An arginine on one of the target's helices lay at the heart of this site, offering both a positive charge and a long stem for nonpolar side chains to rest against. The target was a DUF4124 domain-containing protein from Reyranella, possibly just one domain of it, and the binder was a nanobody.

Target sequence: MRFFLHISLVGLSMFSSAAWADQAAATACSTKLSKDGQLIYSKAAPTVTPKTDIKDAVISVARPMVMNGSMSRDAARTAGEAAGECLKLLK

Starting nanobody: QVQLVESGGGLVQAGDSLRVSCAGSGFTSNINRLGWFRQAPGKEREFVASIGRSALTEYADSVRGRFTISRDNAESMMYLQMNSLKPEDTAVYYCAAATDYWNLDLSSEDFNYWGQGTQVTVSS

The predicted pose of the binder on its target:
């Protein structure tokens, strides 16, 4: 009569899953963005850390596009605001 | 009420350095960007430099590498260090504050609050 003890599955849930949930939530959010918003999101997302000011990250991506004429000021503001809401989920 | 006061202007020689300061009071959490503009006689006010809450800086091409903007949030101060001054830097220098973050074309129209200006004169 020998029973194998399978208790080791219970106690090892370290919270790296919270980081994965944040990434998944942010990715799901980003799929709903406009094409301009997805472009801003994709360029800004790699720069986001817990200390990042999200609006500054968006502006750093968007301003060059506005200054070189590839995106209008109004389009960049609208798309950037929406992208920023998704980027907040990465923190 | 947001109030901005410039100081540190004066007369200097070409090649000299000068630091101008901006003291702020009445700031709310709505102040998202600080900046310097200048206006020479007979010219439109032009962008010089700006700094965001997390220290993202921008400079006009005419001053890049010579001027440095900085801020001291604990003292509610902003500074413009101006090195290698030229006669064409002669202007009234204004500090400005913006509630809007979206200064995407560096326009003065995005700034809500303005100081009275400090004169900087660079003689040849």
């Amino acid at each position: 009569m020998r029973f194998f003890l399978h208790i080791s599955l219970v106690g090892l849930s370290m919270f790296s899953s919270a980081a994965w949930a944040d990434q998944a939530a942010a990715t799901a959010c980003s799929t709903k963005l406009s094409k301009d918003g997805q472009l801003i999101y994709s360029k800004a997302a790699p720069t986001v850390t817990p200390k990042t000011d999200i609006k500054d990250a968006v502006i750093s991506v968007a301003r060059p596009m506005v200054m070189n004429g590839s995106m209008s000021r109004d389009a960049a503001r609208t798309a950037g605001e929406a992208a920023g809401e998704c980027l907040k989920l990465l923190k | 009420q947001v109030q901005l006061v410039e100081s540190g202007g004066g007369l200097v020689q070409a090649g000299d350095s000068l630091r101008v300061s901006c003291a702020g009071s009445g700031f709310t959490s709505n102040i998202n960007r600080l900046g310097w503009f200048r206006q020479a006689p007979g010219k439109e006010r032009e962008f010089v430099a700006s700094i965001g809450r997390s220290a993202l800086t921008e400079y006009a091409d005419s001053v890049r590498g010579r001027f440095t903007i900085s801020r001291d949030n604990a003292e509610s101060m902003m500074y413009l260090q101006m090195n290698s001054l030229k006669p064409e830097d002669t202007a009234v220098y204004y500090c400005a504050a913006a509630t809007d973050y979206w200064n995407l074309d560096l326009s003065s129209e995005d700034f809500n609050y303005w100081g009275q200006g400090t004169q900087v004169t660079v003689s040849s």

Residues were numbered sequentially along each chain, not by an antibody scheme. All structures were computed, and each change in binding reflected a model's assessment of the interface rather than a measurement.

That arginine was the target's R63. Near it lay the nonpolar I59, V66, M67 and A76, the basic K55, R73 and R77, and the acidic D53, D56 and E81. The nanobody made most of its contacts through CDR3, with CDR2 reaching D56 and R63. The starting design served as the first running best.

## Mutant 1: D105L

The binder's D105, in CDR3, lay against the target's R73 and formed a salt bridge with it. Following D105L, the complex showed impaired predicted binding. The model could not place the mutant reliably. Leucine cannot pair with a charge, so losing the bridge was a plausible cost in this background.

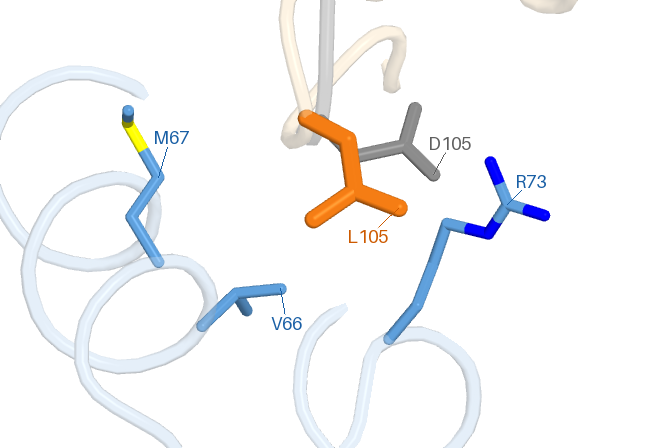
D105L beside the target's V66, M67 and R73, with the old side chain gray, the new one orange and target residues blue. These views use one predicted model apiece and draw its polar contacts as dashes; the text counts only contacts that most of the models share.

## Mutant 2: R53N

The binder's R53, in CDR2, had no consistent contact with the target. Checked in silico, R53N looked like a downgrade, and its binding geometry was uncertain. Direct contacts did not explain this, though the arginine may have supplied a distant attraction to the target's D53 and D56.

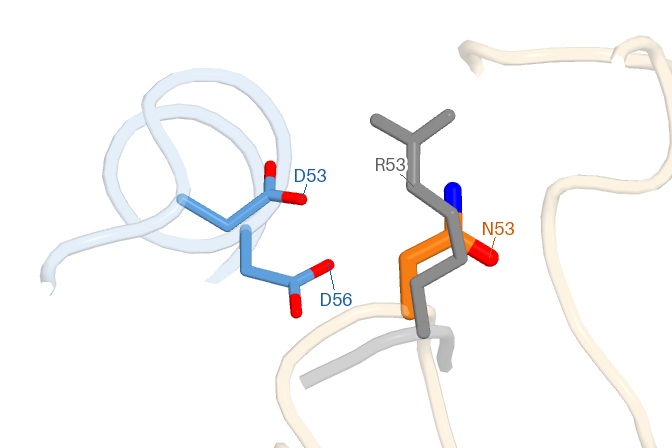
R53N with the target's D53 and D56.

## Mutant 3: L104Q

The binder's L104, in CDR3, nestled among the target's I59, R63, V66, A76 and R77. Under L104Q, predicted affinity went down sharply, and no dependable arrangement emerged. Glutamine probably brought an amide into a largely nonpolar hollow that could not repay the cost of shedding its water.

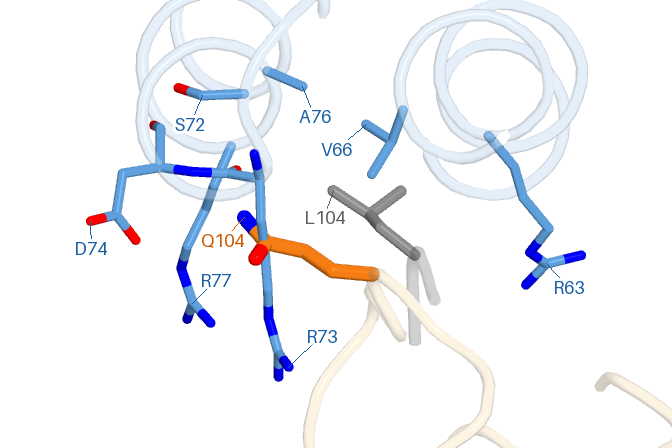
L104Q, laid onto the earlier design's pose, with target residues including R63, V66, A76 and R77.

## Mutant 4: R33K

The binder's R33, in CDR1, sat close to the like charge of the target's R63. In comparison to the running best, the binder carrying R33K showed a loss of predicted affinity. Its position on the target was unresolved. Lysine kept the positive charge, but the contacts did not reveal why it fared worse than arginine.

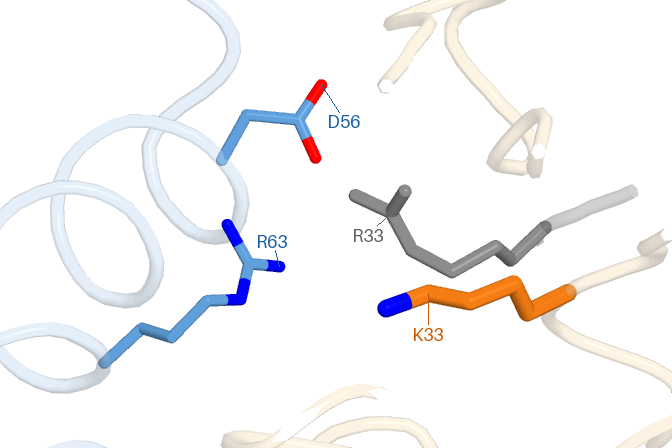
R33K with the target's D56 and R63.

## Mutant 5: R33E+A55G+Y101Q+D105L

The binder's R33 faced the target's R63, while A55 in CDR2 had no regular partner. In CDR3, Y101 touched the target's K55 and I59 and hydrogen-bonded to D56, and D105 paired with R73. Within the binder, these changes together increased predicted affinity, and the mutant became the running best.

E33 now formed a salt bridge with R63, and G55 remained out of contact. Q101 kept only the contact with the target's K55, which the binder's W102 also reached. L105 lay against V66 and R73. Turning repulsion into attraction at R63 was an appealing explanation, but no mutant isolated it. D105L had been unfavorable alone, so its effect was either outweighed or altered by its companions.

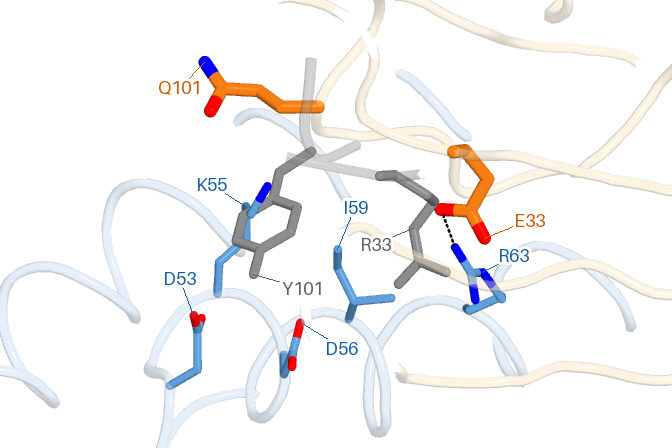
Y101Q and R33E with the target's D53, K55, D56, I59 and R63.

## Mutant 6: L104H

In the new running best, the binder's L104 touched the target's V66, A76 and R77. Carrying L104H, the binder formed a predicted interaction far weaker than that of the running best. The model found no convincing fit. A flat, polar imidazole probably suited the hollow as poorly as glutamine had.

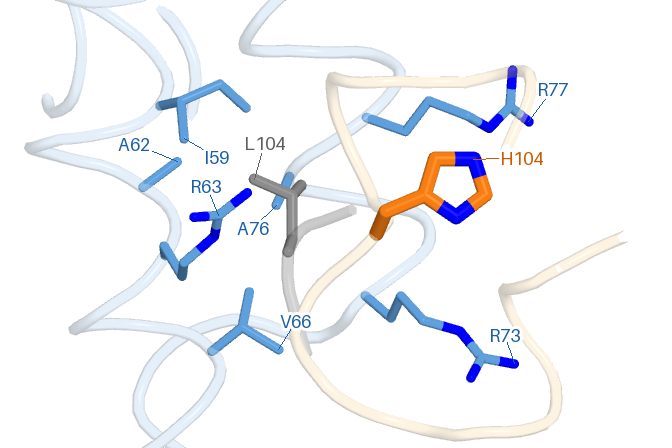
L104H among target residues including I59, R63, V66, A76 and R77.

## Mutant 7: N103Y

The binder's N103, in CDR3, made a backbone hydrogen bond to the target's R63. Following N103Y, the complex showed severely impaired predicted binding, with no trustworthy placement. Tyrosine has the same backbone groups, so that contact alone did not explain the loss. Asparagine may have supported a loop shape that the bulky ring disturbed.

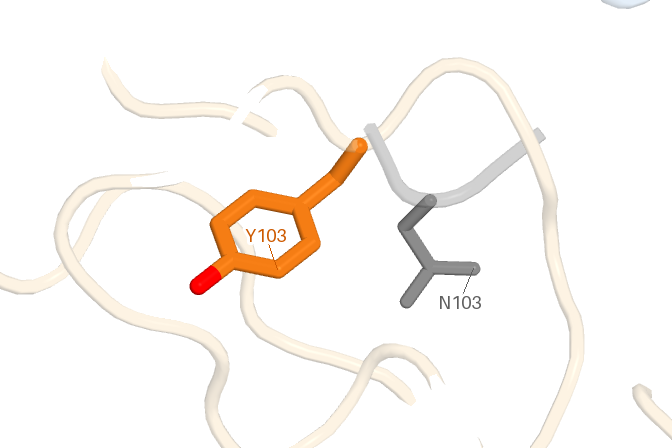
N103Y, with no target residue close enough to be drawn.

## Mutant 8: L104G

This mutation removed the binder side chain that rested against the target's V66, A76 and R77. Checked in silico, L104G looked like a major downgrade, and the docking became uncertain. Glycine presumably left the hollow empty and loosened the loop. Together with the polar replacements, it suggested a need for well-fitted nonpolar bulk.

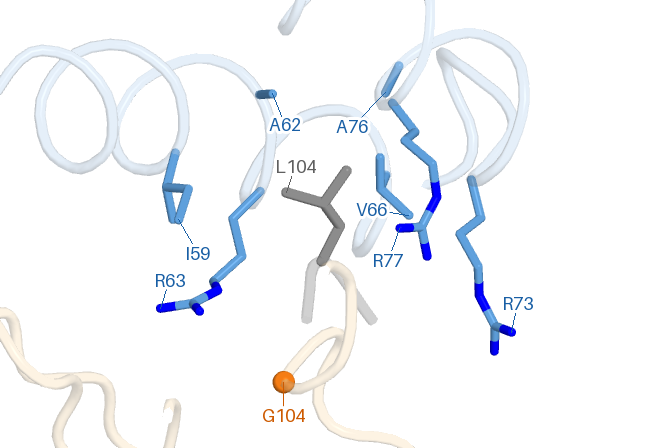
L104G, laid onto the earlier design's pose, with target residues including V66, A76 and R77.

## Mutant 9: W102F

The binder's W102, in CDR3, spread across the target's K55, V58, I59, R77 and E81. Under W102F, predicted affinity held about steady, and the running best kept its tryptophan. F102 retained these contacts except for E81, added G80 and made a backbone hydrogen bond to R77. Either aromatic ring appeared able to cover this patch.

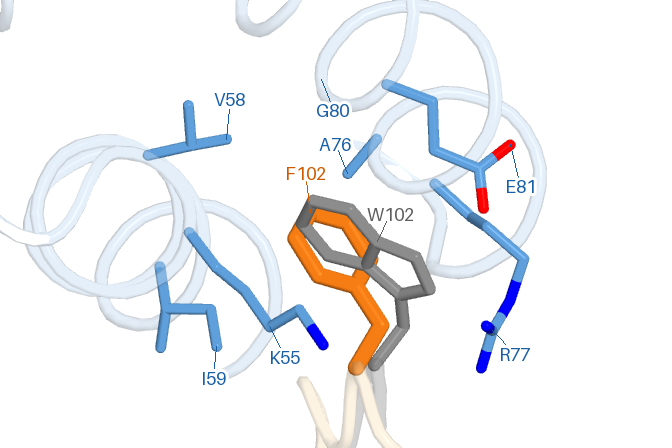
W102F with target residues including K55, V58, I59, R77, G80 and E81.

## Mutant 10: E33D+N103E+L105M+L106Q

The binder's E33, N103 and L106 met the target's R63 through a salt bridge, a backbone hydrogen bond and packing, respectively, while L105 touched V66 and R73. In comparison to the running best, the binder carrying E33D+N103E+L105M+L106Q showed a large loss of predicted affinity. The complex could not be modelled with assurance. A shorter acid and a polar replacement for L106 might both have weakened the hold on R63, but the effects could not be separated.

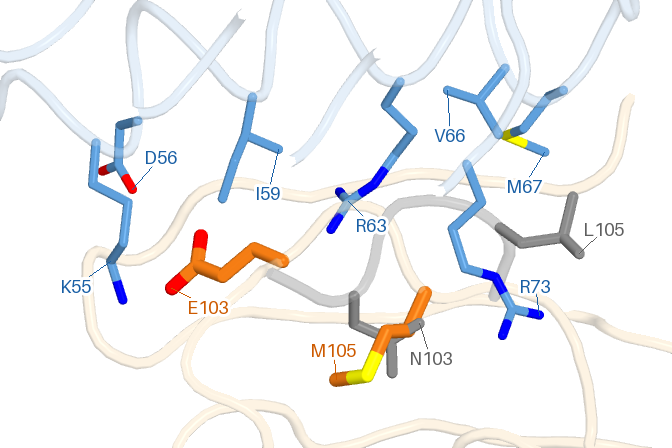
L105M and N103E, laid onto the earlier design's pose, with target residues including R63, V66, M67 and R73.

## Mutant 11: G52T

The binder's G52, in CDR2, made no lasting contact with the target. Within the binder, the G52T change increased predicted affinity, and it was carried forward. T52 hydrogen-bonded to the target's D56, and the binder's S54 gained packing and a hydrogen bond with the target's D53. A compact hydroxyl-bearing side chain probably suited the carboxylate of D56 without crowding the loop.

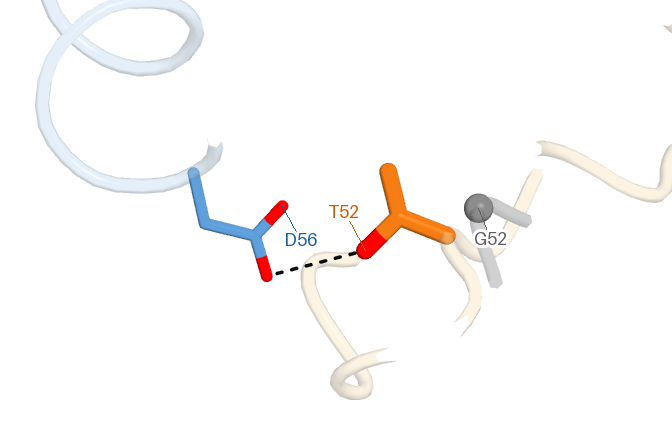
G52T with the target's D56.

## Mutant 12: T52H

This mutation replaced the binder's threonine that hydrogen-bonded to the target's D56. Carrying T52H, the binder formed a predicted interaction much weaker than that of the running best. H52 only grazed the target's D56 and R63. The binder's S54 lost the target's D53, and its L56 lost the target's D56.

The binder's R53 gained salt bridges to both aspartates, and its E58 reached the target's M67, but these did not compensate. The larger ring probably displaced CDR2 while failing to replace threonine's hydrogen bond.

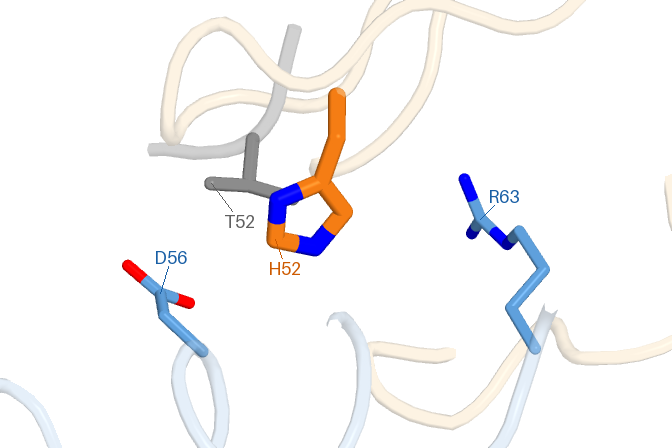
T52H with the target's D56 and R63.

## Mutant 13: L105P

The binder's L105 rested against the target's V66 and R73. Following L105P, the complex showed greatly impaired predicted binding. P105 touched the same residues, but the binder's W102 lost its contact with I59 and a hydrogen bond to E81, while L104 gained I59. Proline restricts the backbone and lacks an amide hydrogen, so it may have distorted CDR3 beyond the mutated position.

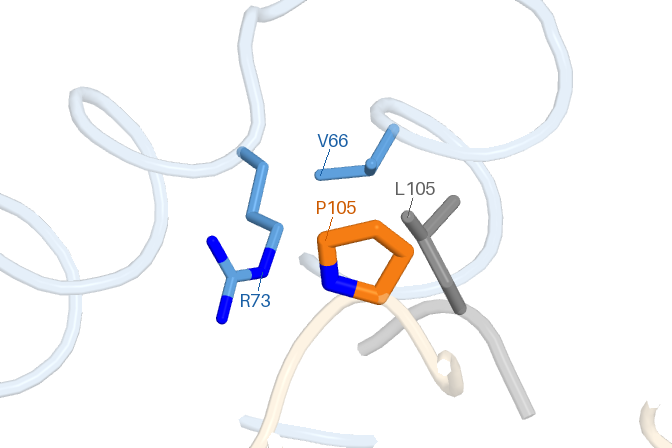
L105P with the target's V66 and R73.

## Mutant 14: E33Y+D100E+L104Y+L106W

The binder's E33 and D100 formed salt bridges with the target's R63 and R77, respectively. Its L104 touched V66, A76 and R77, and its L106 touched R63 and M67. Checked in silico, the combination looked like a severe downgrade, with no reliable binding mode. Removing a charge and swapping leucines for large rings could each have hurt. The outcome fitted the earlier sensitivity of position 104 without establishing it as the cause.

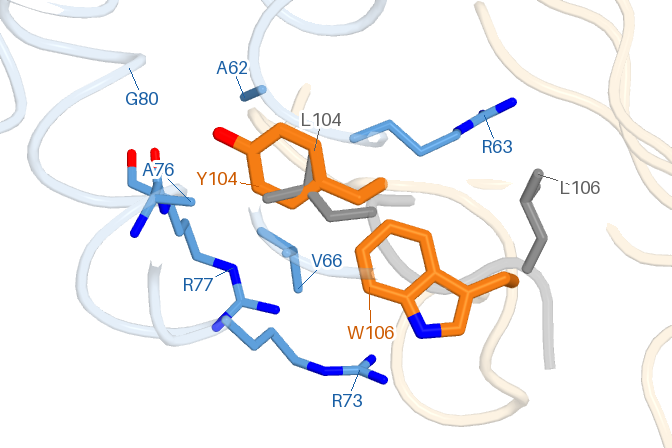
L104Y and L106W with target residues including R63, V66, R73, A76 and R77.

## Mutant 15: L56I

The binder's L56, in CDR2, lay across the target's D56 and I59. Under L56I, predicted affinity fell steeply. The isoleucine kept the target's D56 but lost I59. The binder's S54 parted from the target's D53, and L104 gained contacts with A62 and R63. Isoleucine branches nearer the backbone than leucine, which may have spoiled the fit despite their equal size.

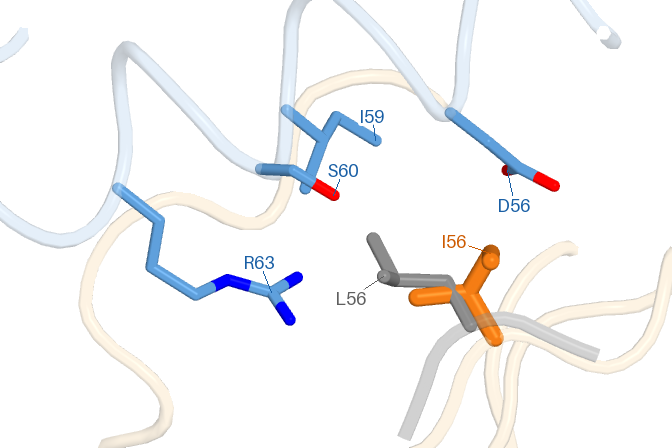
L56I with the target's D56, I59, S60 and R63.

## Mutant 16: S54G

The binder's S54, in CDR2, touched and hydrogen-bonded to the target's D53. In comparison to the running best, the binder carrying S54G showed a gain in predicted affinity, and it became the new running best.

G54 merely brushed the target's D53 and D56, and the binder's W102 lost its hydrogen bond to E81. However, the binder's L56 gained a backbone hydrogen bond to the target's D56. Glycine's flexibility may have let CDR2 settle more favorably. The lost bonds were evidently dispensable here, so they were unlikely to be the whole explanation for the earlier declines.

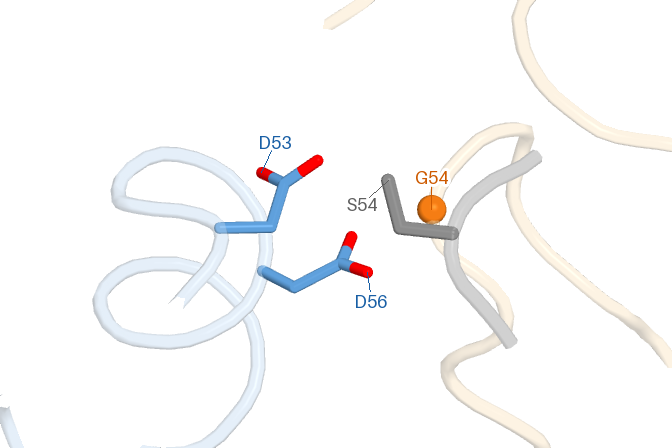
S54G with the target's D53 and D56.

## What the target favored

The best design overall was mutant 16, carrying R33E+G52T+S54G+A55G+Y101Q+D105L. Its predicted binding was far better than that of the starting design, and its interface was modelled with confidence.

Final nanobody: QVQLVESGGGLVQAGDSLRVSCAGSGFTSNINELGWFRQAPGKEREFVASITRGGLTEYADSVRGRFTISRDNAESMMYLQMNSLKPEDTAVYYCAAATDQWNLLLSSEDFNYWGQGTQVTVSS

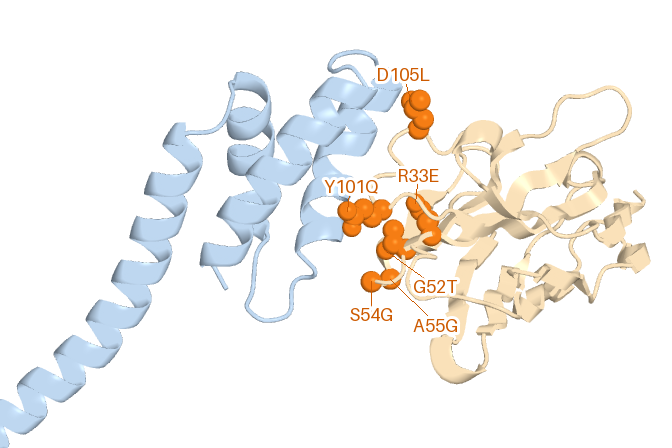
The whole final complex, with the target pale blue, the binder pale orange and side chains that differ from the start shown as orange spheres.

The predictions favored a nonpolar CDR3 core flanked by acids. Binder position 104 called for leucine against the target's V66, A76 and R77. Position 102 accepted either tryptophan or phenylalanine over V58 and I59, while leucines at 105 and 106 covered V66 and M67. The binder's E33, D100 and D110 paired with the target's R63, R77 and R73, although none of these bridges was removed alone in the final background. The backbone of the binder's N103 also held R63.

In CDR2, the predictions favored a close fit around the target's D56, with threonine at binder position 52, glycine at 54 and leucine at 56. They argued against polar side chains or glycine at 104, bulky rings at 52 or 103, proline at 105, isoleucine at 56, lysine at 33 and asparagine at 53.